# Designing a minibinder around a tyrosine on molybdenum cofactor guanylyltransferase

A tyrosine stands on a helix of molybdenum cofactor guanylyltransferase from Alphaproteobacteria, offering a partner both an aromatic ring and a hydroxyl. Our 64-residue minibinder is designed against the surface around it. Every structure and binding effect here is a computed estimate that experiments would have to confirm.

The target reads: MSRLGAVIAGGRSSRFGTDKAEALWQGRPLIDHAIDALRPFVDEIVVCGRAHGGLPVLADRPAPDMGPLGGINAALHHGRERGDGIVLTVGCDTPLLPAALFERLIAAGGPAYVAQLPLIGCWPTYLATGLDGFLASDAKHAIRAWAALAGAEAIDWPGLANINEPGDLAALPSTSFPRKRESMDGGPQEP

The starting binder reads: DDPEAFRRFFLAAIREANGDELEYALRGARNWIKRFLKNSGDPDDRERVRRIYERLLELYRERQ

A model of the two together, with the target as the first chain:
Amino acid sequence: MSRLGAVIAGGRSSRFGTDKAEALWQGRPLIDHAIDALRPFVDEIVVCGRAHGGLPVLADRPAPDMGPLGGINAALHHGRERGDGIVLTVGCDTPLLPAALFERLIAAGGPAYVAQLPLIGCWPTYLATGLDGFLASDAKHAIRAWAALAGAEAIDWPGLANINEPGDLAALPSTSFPRKRESMDGGPQEP
Amino acid sequence: DDPEAFRRFFLAAIREANGDELEYALRGARNWIKRFLKNSGDPDDRERVRRIYERLLELYRERQ
């Protein structure tokens, strides 16, 4: 089953003061850290809502300003056109995503997302038509509401770093994390 | 929360899914039912979603 990776990088609200996706951490843009974490698990990567690094760019679907579901919907339709079975989504503001998280999302064997950060998820491409309908309805365009309709599994994964303001960058740990070799647990070891 | 919305969503999902995605759609439907019944105290709701799921299984078998 072929997999599409989508970095959801659209959006209007930012308390960051500058373009958050281009903010540097350890000499590299935040979005590049997210791309690198995603790359081993997918056959193609697209960026939704902005140009970056020569990667394919998707505009929100069906229209701009529909929140993150517009980017997810564009990715679902693109993956369906490519013949992909699933889309793995991430935001551009989570630079320290462990490999075990993606392994767990894929292992769900159906739609799944991170309860704490619902933009991070695994979405089968058959969901594209249903999301079109959801976005055309009067429902609030929240990821969790759509995910509930789709029967998505909410995976508990606390402790993921999420960047909302410049000070959050200074709080990130160094890259000297102990290596995990056995895939025992890439999740919330801190609980 | 609405069995009719569930029915429409997952009938479309079974029709749209190809190959291995059919199993993913059935898992999504089971997840939805589990969540719905956890929050329902009405025995009629249990039978209603059971009938819908059996319809989904019929379509699944036709697509095999």

That tyrosine is the target's Y126. The binder meets it with A13 and E16 of its first helix, A17 of the following loop, and Y24 and A25 of its second helix. Each candidate is made from the current lead, initially the starting design, and compared with it. Substitutions are always in the binder.

## The aromatic contacts and the glycine loop

Is F9→L/Y24→N predicted to bind more tightly or more loosely than the current lead? Far more loosely, with no reliable bound structure. The binder's F9 normally rests on the target's L127, G130, L149 and A150, while Y24 spreads over target M1, I86, G109, G110 and P124. Losing both rings probably removes too much packing, though we cannot divide the blame.

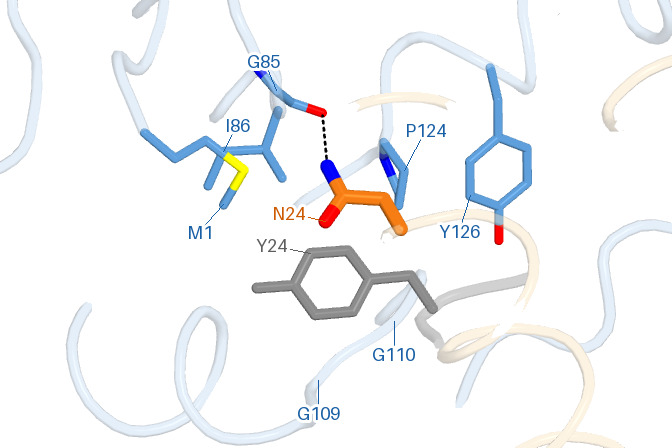
Y24→N near target G109, G110, P124 and Y126, with the old side chain gray, the new one orange and target residues blue. Each close-up shows one of several predicted models, with close polar atoms joined by dashes; only those that persist from model to model count as bonds in the text.

Is A5→T/R27→E predicted to be the better binder? No, it is much worse, and its placement is uncertain. Binder A5 only grazes target L149, but R27 lies against the target's loop glycines, G109 and G110. Glycines leave backbone carbonyls exposed, which may make an acid an unwelcome neighbor.

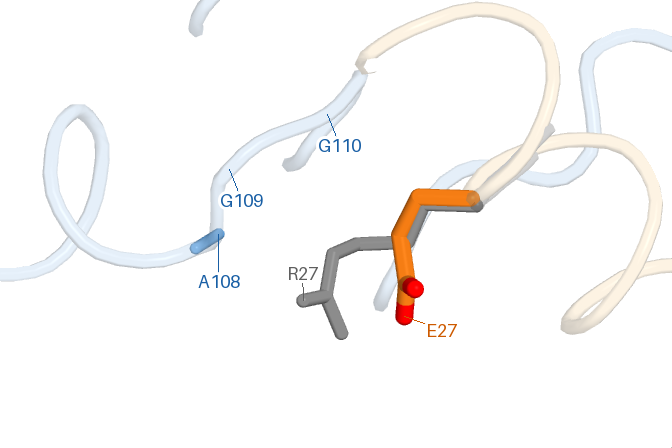
R27→E beside target A108, G109 and G110.

## The approach to Y126

Would E21→D/Y24→L hurt binding? Yes, it is predicted to hurt badly, leaving no convincing complex. In the lead, binder E21 touches target G85 and hydrogen-bonds to T125. Aspartate keeps the charge but is a carbon shorter, so it may not reach, and leucine replaces the neighboring ring at the same time.

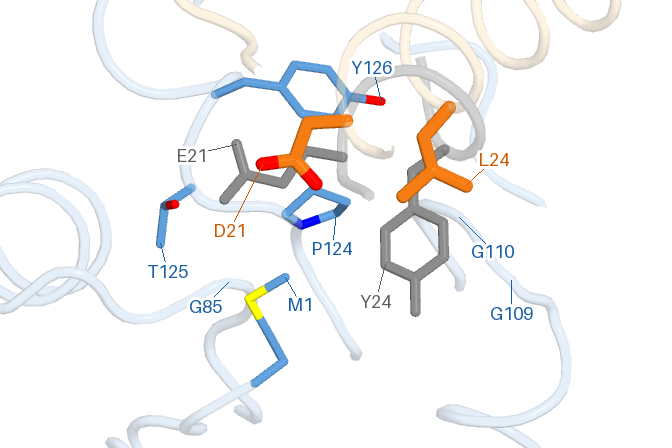
E21→D/Y24→L among target G85, G109, P124, T125 and Y126.

Does A17→L/E21→Q cost us anything? Yes, predicted binding falls. Binder L17 still leans on target Y126, and Q21 trades the bond to target T125 for bonds to the backbone of G85 and Y126. Meanwhile, binder E16 loses its salt bridge to target R80, and Y24 and A25 lose their backbone hydrogen bonds with target Y126. The local gains apparently fail to repay those losses.

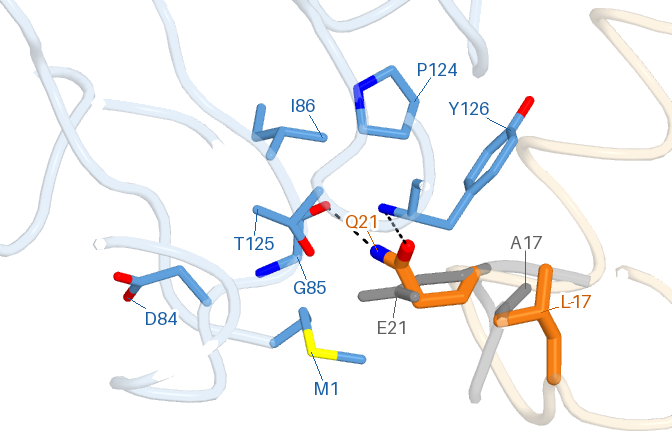
A17→L/E21→Q near target G85, T125 and Y126.

Should we expect E21→D/Y24→A to hold the target more tightly or more loosely? Much more loosely. Binder D21 rests on target Y126 without the bond to T125, and A24 merely skims target G109 and Y126. Binder A25 and N31 lose their hydrogen bonds and R27 leaves target G109, suggesting that the second helix has shifted.

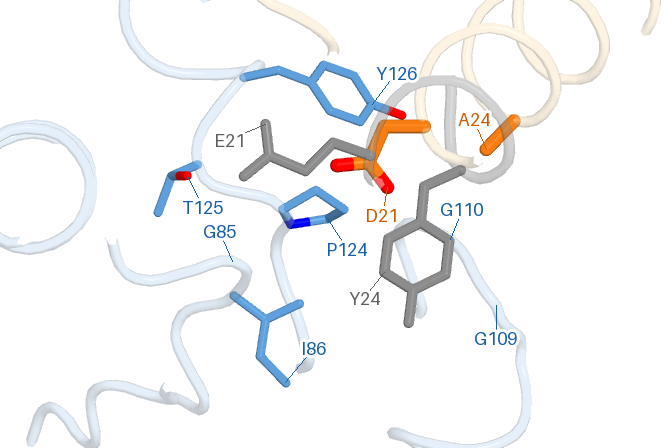
E21→D/Y24→A with target G109, G110, T125 and Y126.

## Along the two helices

Does A13→R/G28→N make a better binder in the model? No, a far poorer one, without a dependable docking position. Binder A13 sits against target Y126, and G28 lies just within reach of target P111, A150 and G151. Both spots look cramped, so either larger residue could push the proteins apart.

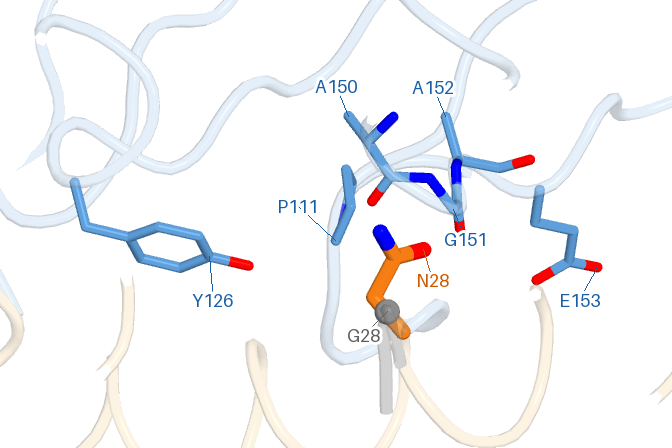
G28→N overlaid on the lead's pose, near target P111, Y126, A150 and G151.

Would A5→E/R27→I weaken the predicted grip? Yes, it would. Binder E5 makes fuller contact with target L149 than alanine did, but I27 hardly reaches target G109 and G110. A short, branched side chain seems a poor stand-in for arginine's long, flexible one, although the new acid could also contribute.

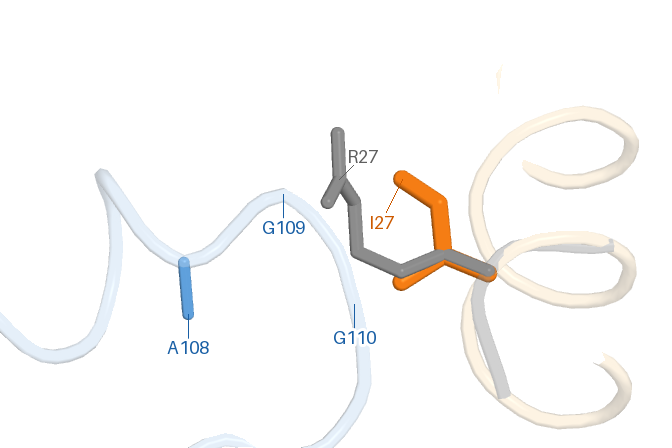
R27→I beside target A108, G109 and G110.

Is there a price for R27→D/N31→F? Yes, a steep one in predicted binding, and no clear binding mode emerges. An acid again replaces the arginine by the target's glycine loop. Binder N31 also hydrogen-bonds to the backbone of target G151, which a phenylalanine side chain cannot do.

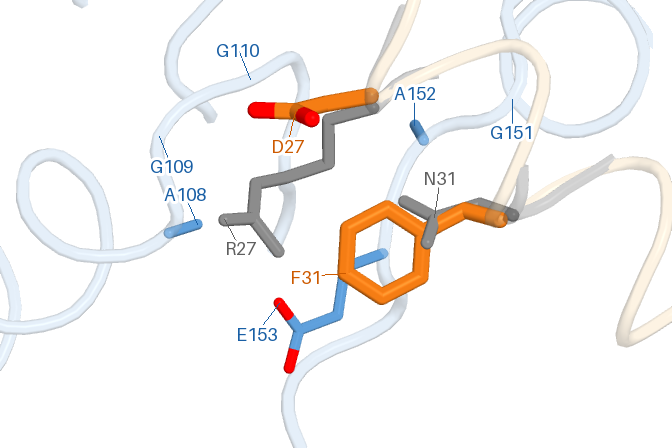
R27→D/N31→F with target G109, G110, G151 and A152.

Does E21→D/R35→F come out tighter or looser in the calculation? Far looser, with no trustworthy arrangement of the two proteins. Binder R35 donates hydrogen bonds to the backbone of target A148 and A152. Swapping it for a nonpolar ring while shortening E21 probably loosens both ends of the second helix's contact.

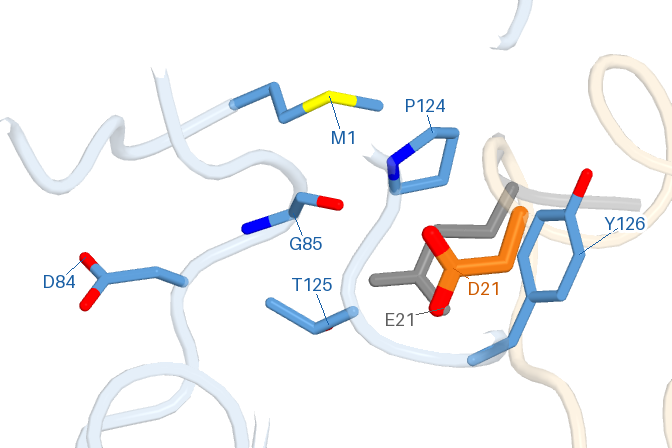
E21→D superimposed on the lead's pose, near target G85, T125 and Y126.

Is F10→S/R27→G expected to bind better? No, worse. Binder F10 covered target A150 and R27 lay along the glycine loop, whereas neither replacement keeps a stable contact. Binder F9 picks up target W146 and E16 engages R80 more fully, but E21 leaves target G85 and Y24 leaves I86 and P124. The rearrangement seems unable to make up for the lost side chains.

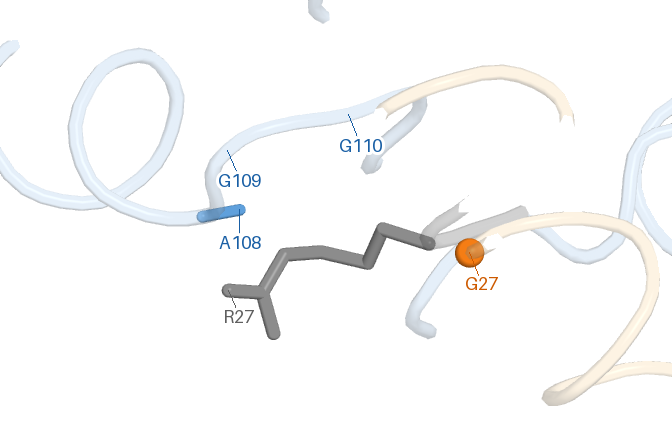
R27→G next to target A108, G109 and G110.

Would F9→M/E21→D harm the interaction? Yes, the predicted harm is large. Binder M9 keeps target G130 and L149 but misses L127 and A150, so a flexible chain appears to cover this patch less well than a ring. Binder D21 again settles on target Y126 without bonding to T125, and A25 loses its backbone hydrogen bond.

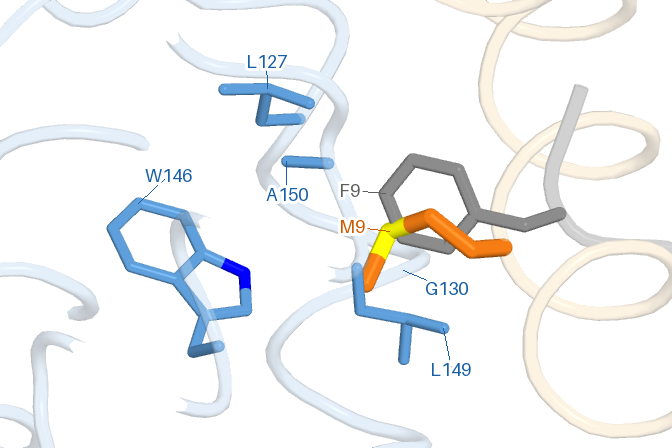
F9→M against target L127, G130, W146, L149 and A150.

Do we give up any binding with E16→I/E21→D? Yes, a great deal by the model's estimate, and the binder finds no definite seat. Isoleucine cannot replace binder E16's salt bridge to target R80. Still, every candidate carrying D21 has done very poorly, whatever its partner, so this may say little about position 16.

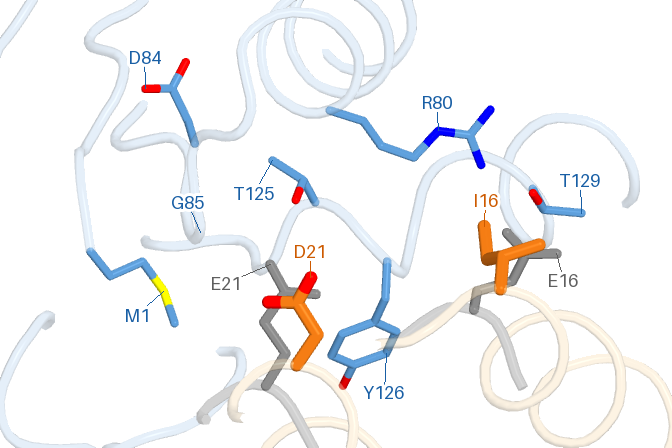
E16→I/E21→D near target R80, G85, T125 and Y126.

## The surface between P111, Y126 and G151

Is the modelled binding of F10→L/G28→M tighter or looser? Much looser, and the bound geometry is unresolved. Leucine offers target A150 less surface than binder F10 does. Methionine must fit where glycine already brushes target P111, A150 and G151, making crowding a likely cause.

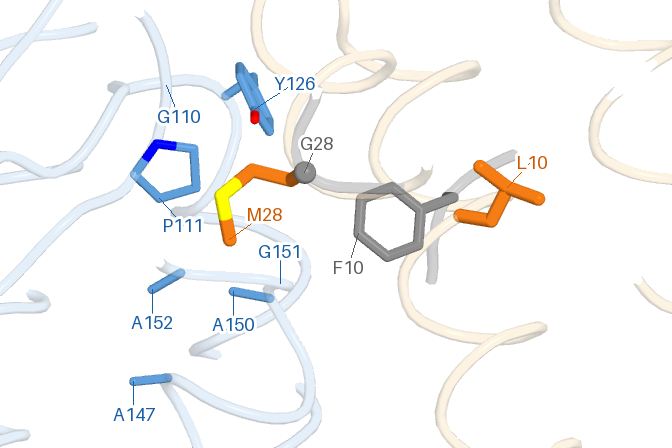
F10→L/G28→M placed on the lead's pose, with target P111, A150 and G151.

Is G28→L/N31→A predicted to improve on the current lead? No, it falls far behind and yields no credible complex. Leucine brings branched bulk into the same narrow space, while alanine gives up binder N31's hydrogen bond to target G151. Either could be responsible.

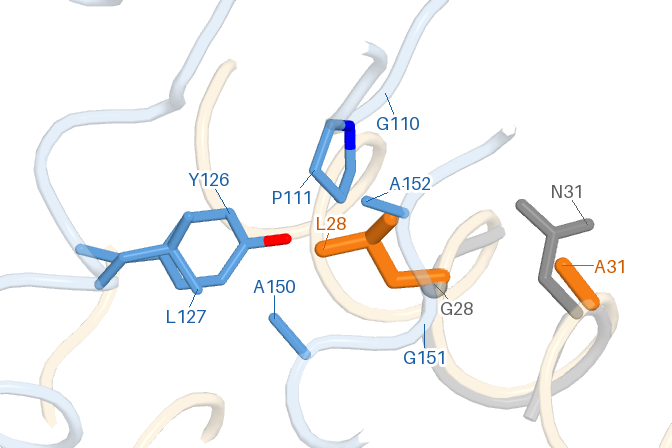
G28→L/N31→A mapped onto the lead's pose, near target P111, A150 and G151.

Would A5→R/G28→A hurt how the binder sticks? No, it is predicted to help, and this candidate becomes the current lead. Binder A28 nestles against target P111 and G151, and R5 reaches onto target L149, although Y24 loses its backbone hydrogen bond with target Y126. A methyl group plausibly fills a gap too small for the larger residues, and alanine also favors a helix more than glycine does. The credit belongs to the pair, since neither substitution appears alone.

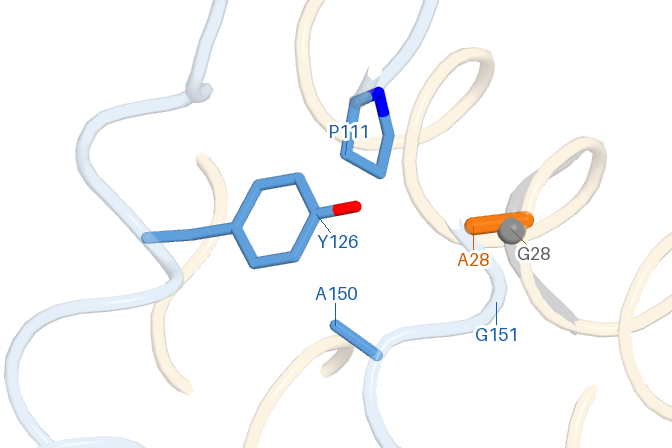
G28→A among target P111, Y126, A150 and G151.

Does E16→D/Y24→S cost us anything against this new lead? No, it gains predicted binding and becomes the current lead, keeping R5 and A28. Binder D16 retains the salt bridge to target R80, presses against that residue and adds a hydrogen bond to target T129. Binder S24 gives up the ring's broad packing but hydrogen-bonds to the backbone of target G109 and to Y126, and restores the backbone bond with Y126.

Elsewhere, binder F9 gains target W146 and E21 meets Y126, while R5 leaves target L149 and R35 leaves A148. Why might serine work where asparagine, leucine and alanine did not? Its compact hydroxyl may suit the space, but those earlier candidates had different partner substitutions and lacked R5 and A28, so the comparison is imperfect.

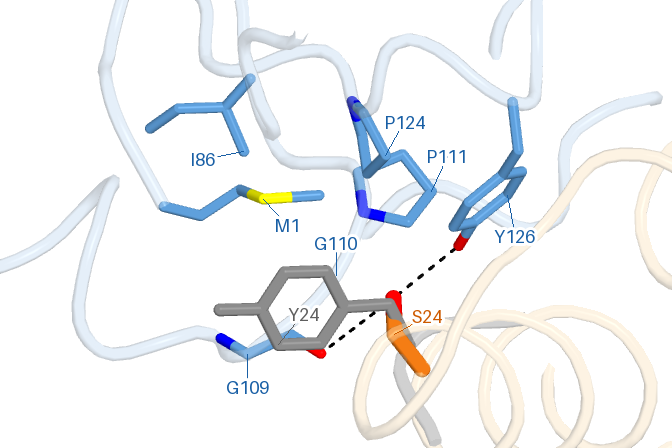
Y24→S with target G109, G110, P124 and Y126.

Is A25→I/A28→Y expected to be tighter or looser than the current lead? Far looser, with no well-defined bound state. Binder A25 lies directly on target Y126 and hydrogen-bonds to it through its own backbone, while A28 fits against target P111 and G151. Enlarging both probably holds the helix off the surface.

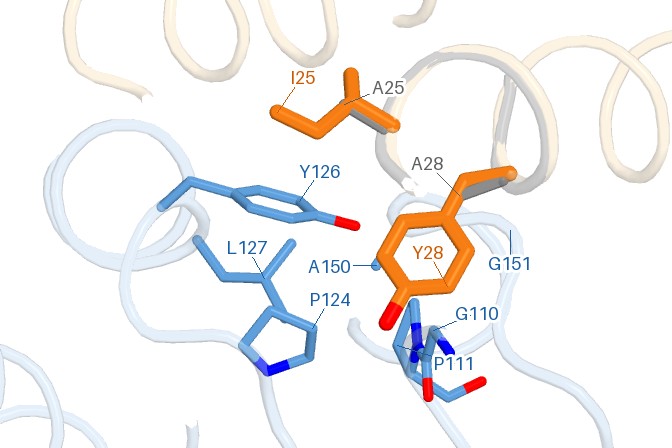
A25→I/A28→Y laid over the lead's pose, near target P111, Y126, A150 and G151.

## What the target asks of a binder

The best design overall carries A5→R/E16→D/Y24→S/G28→A. It is predicted to bind far better than the starting design, with a confidently modelled interface.

Its sequence is: DDPERFRRFFLAAIRDANGDELESALRAARNWIKRFLKNSGDPDDRERVRRIYERLLELYRERQ

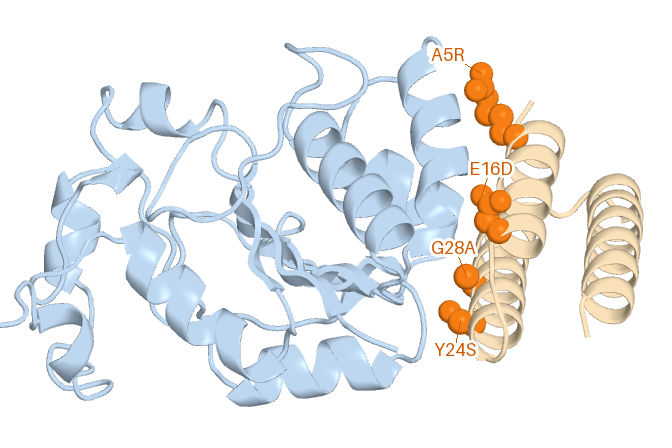
The final complex, with the target pale blue, the binder pale orange and the side chains that differ from the start as orange spheres.

The predictions favor surrounding target Y126 with small side chains: alanine at binder positions 13, 17 and 25, and a hydrogen-bonding serine at 24. They favor aspartate at binder position 16, facing target R80 and T129, and alanine at 28, against target P111 and G151. Binder F9, F10 and W32 supply aromatic cover for the patch around target L149 and A150, while N31 and R35 hydrogen-bond to the backbone of target G151 and A152.

The same predictions argue against anything larger than alanine at binder position 28, against shortening E21 to aspartate, and against giving up the rings at 9 and 10. They also favor keeping R27, especially over an acid, although neither it nor R5 has a clear target contact in the final model. Because all substitutions came in pairs, the preferences that recur with different partners deserve the most trust.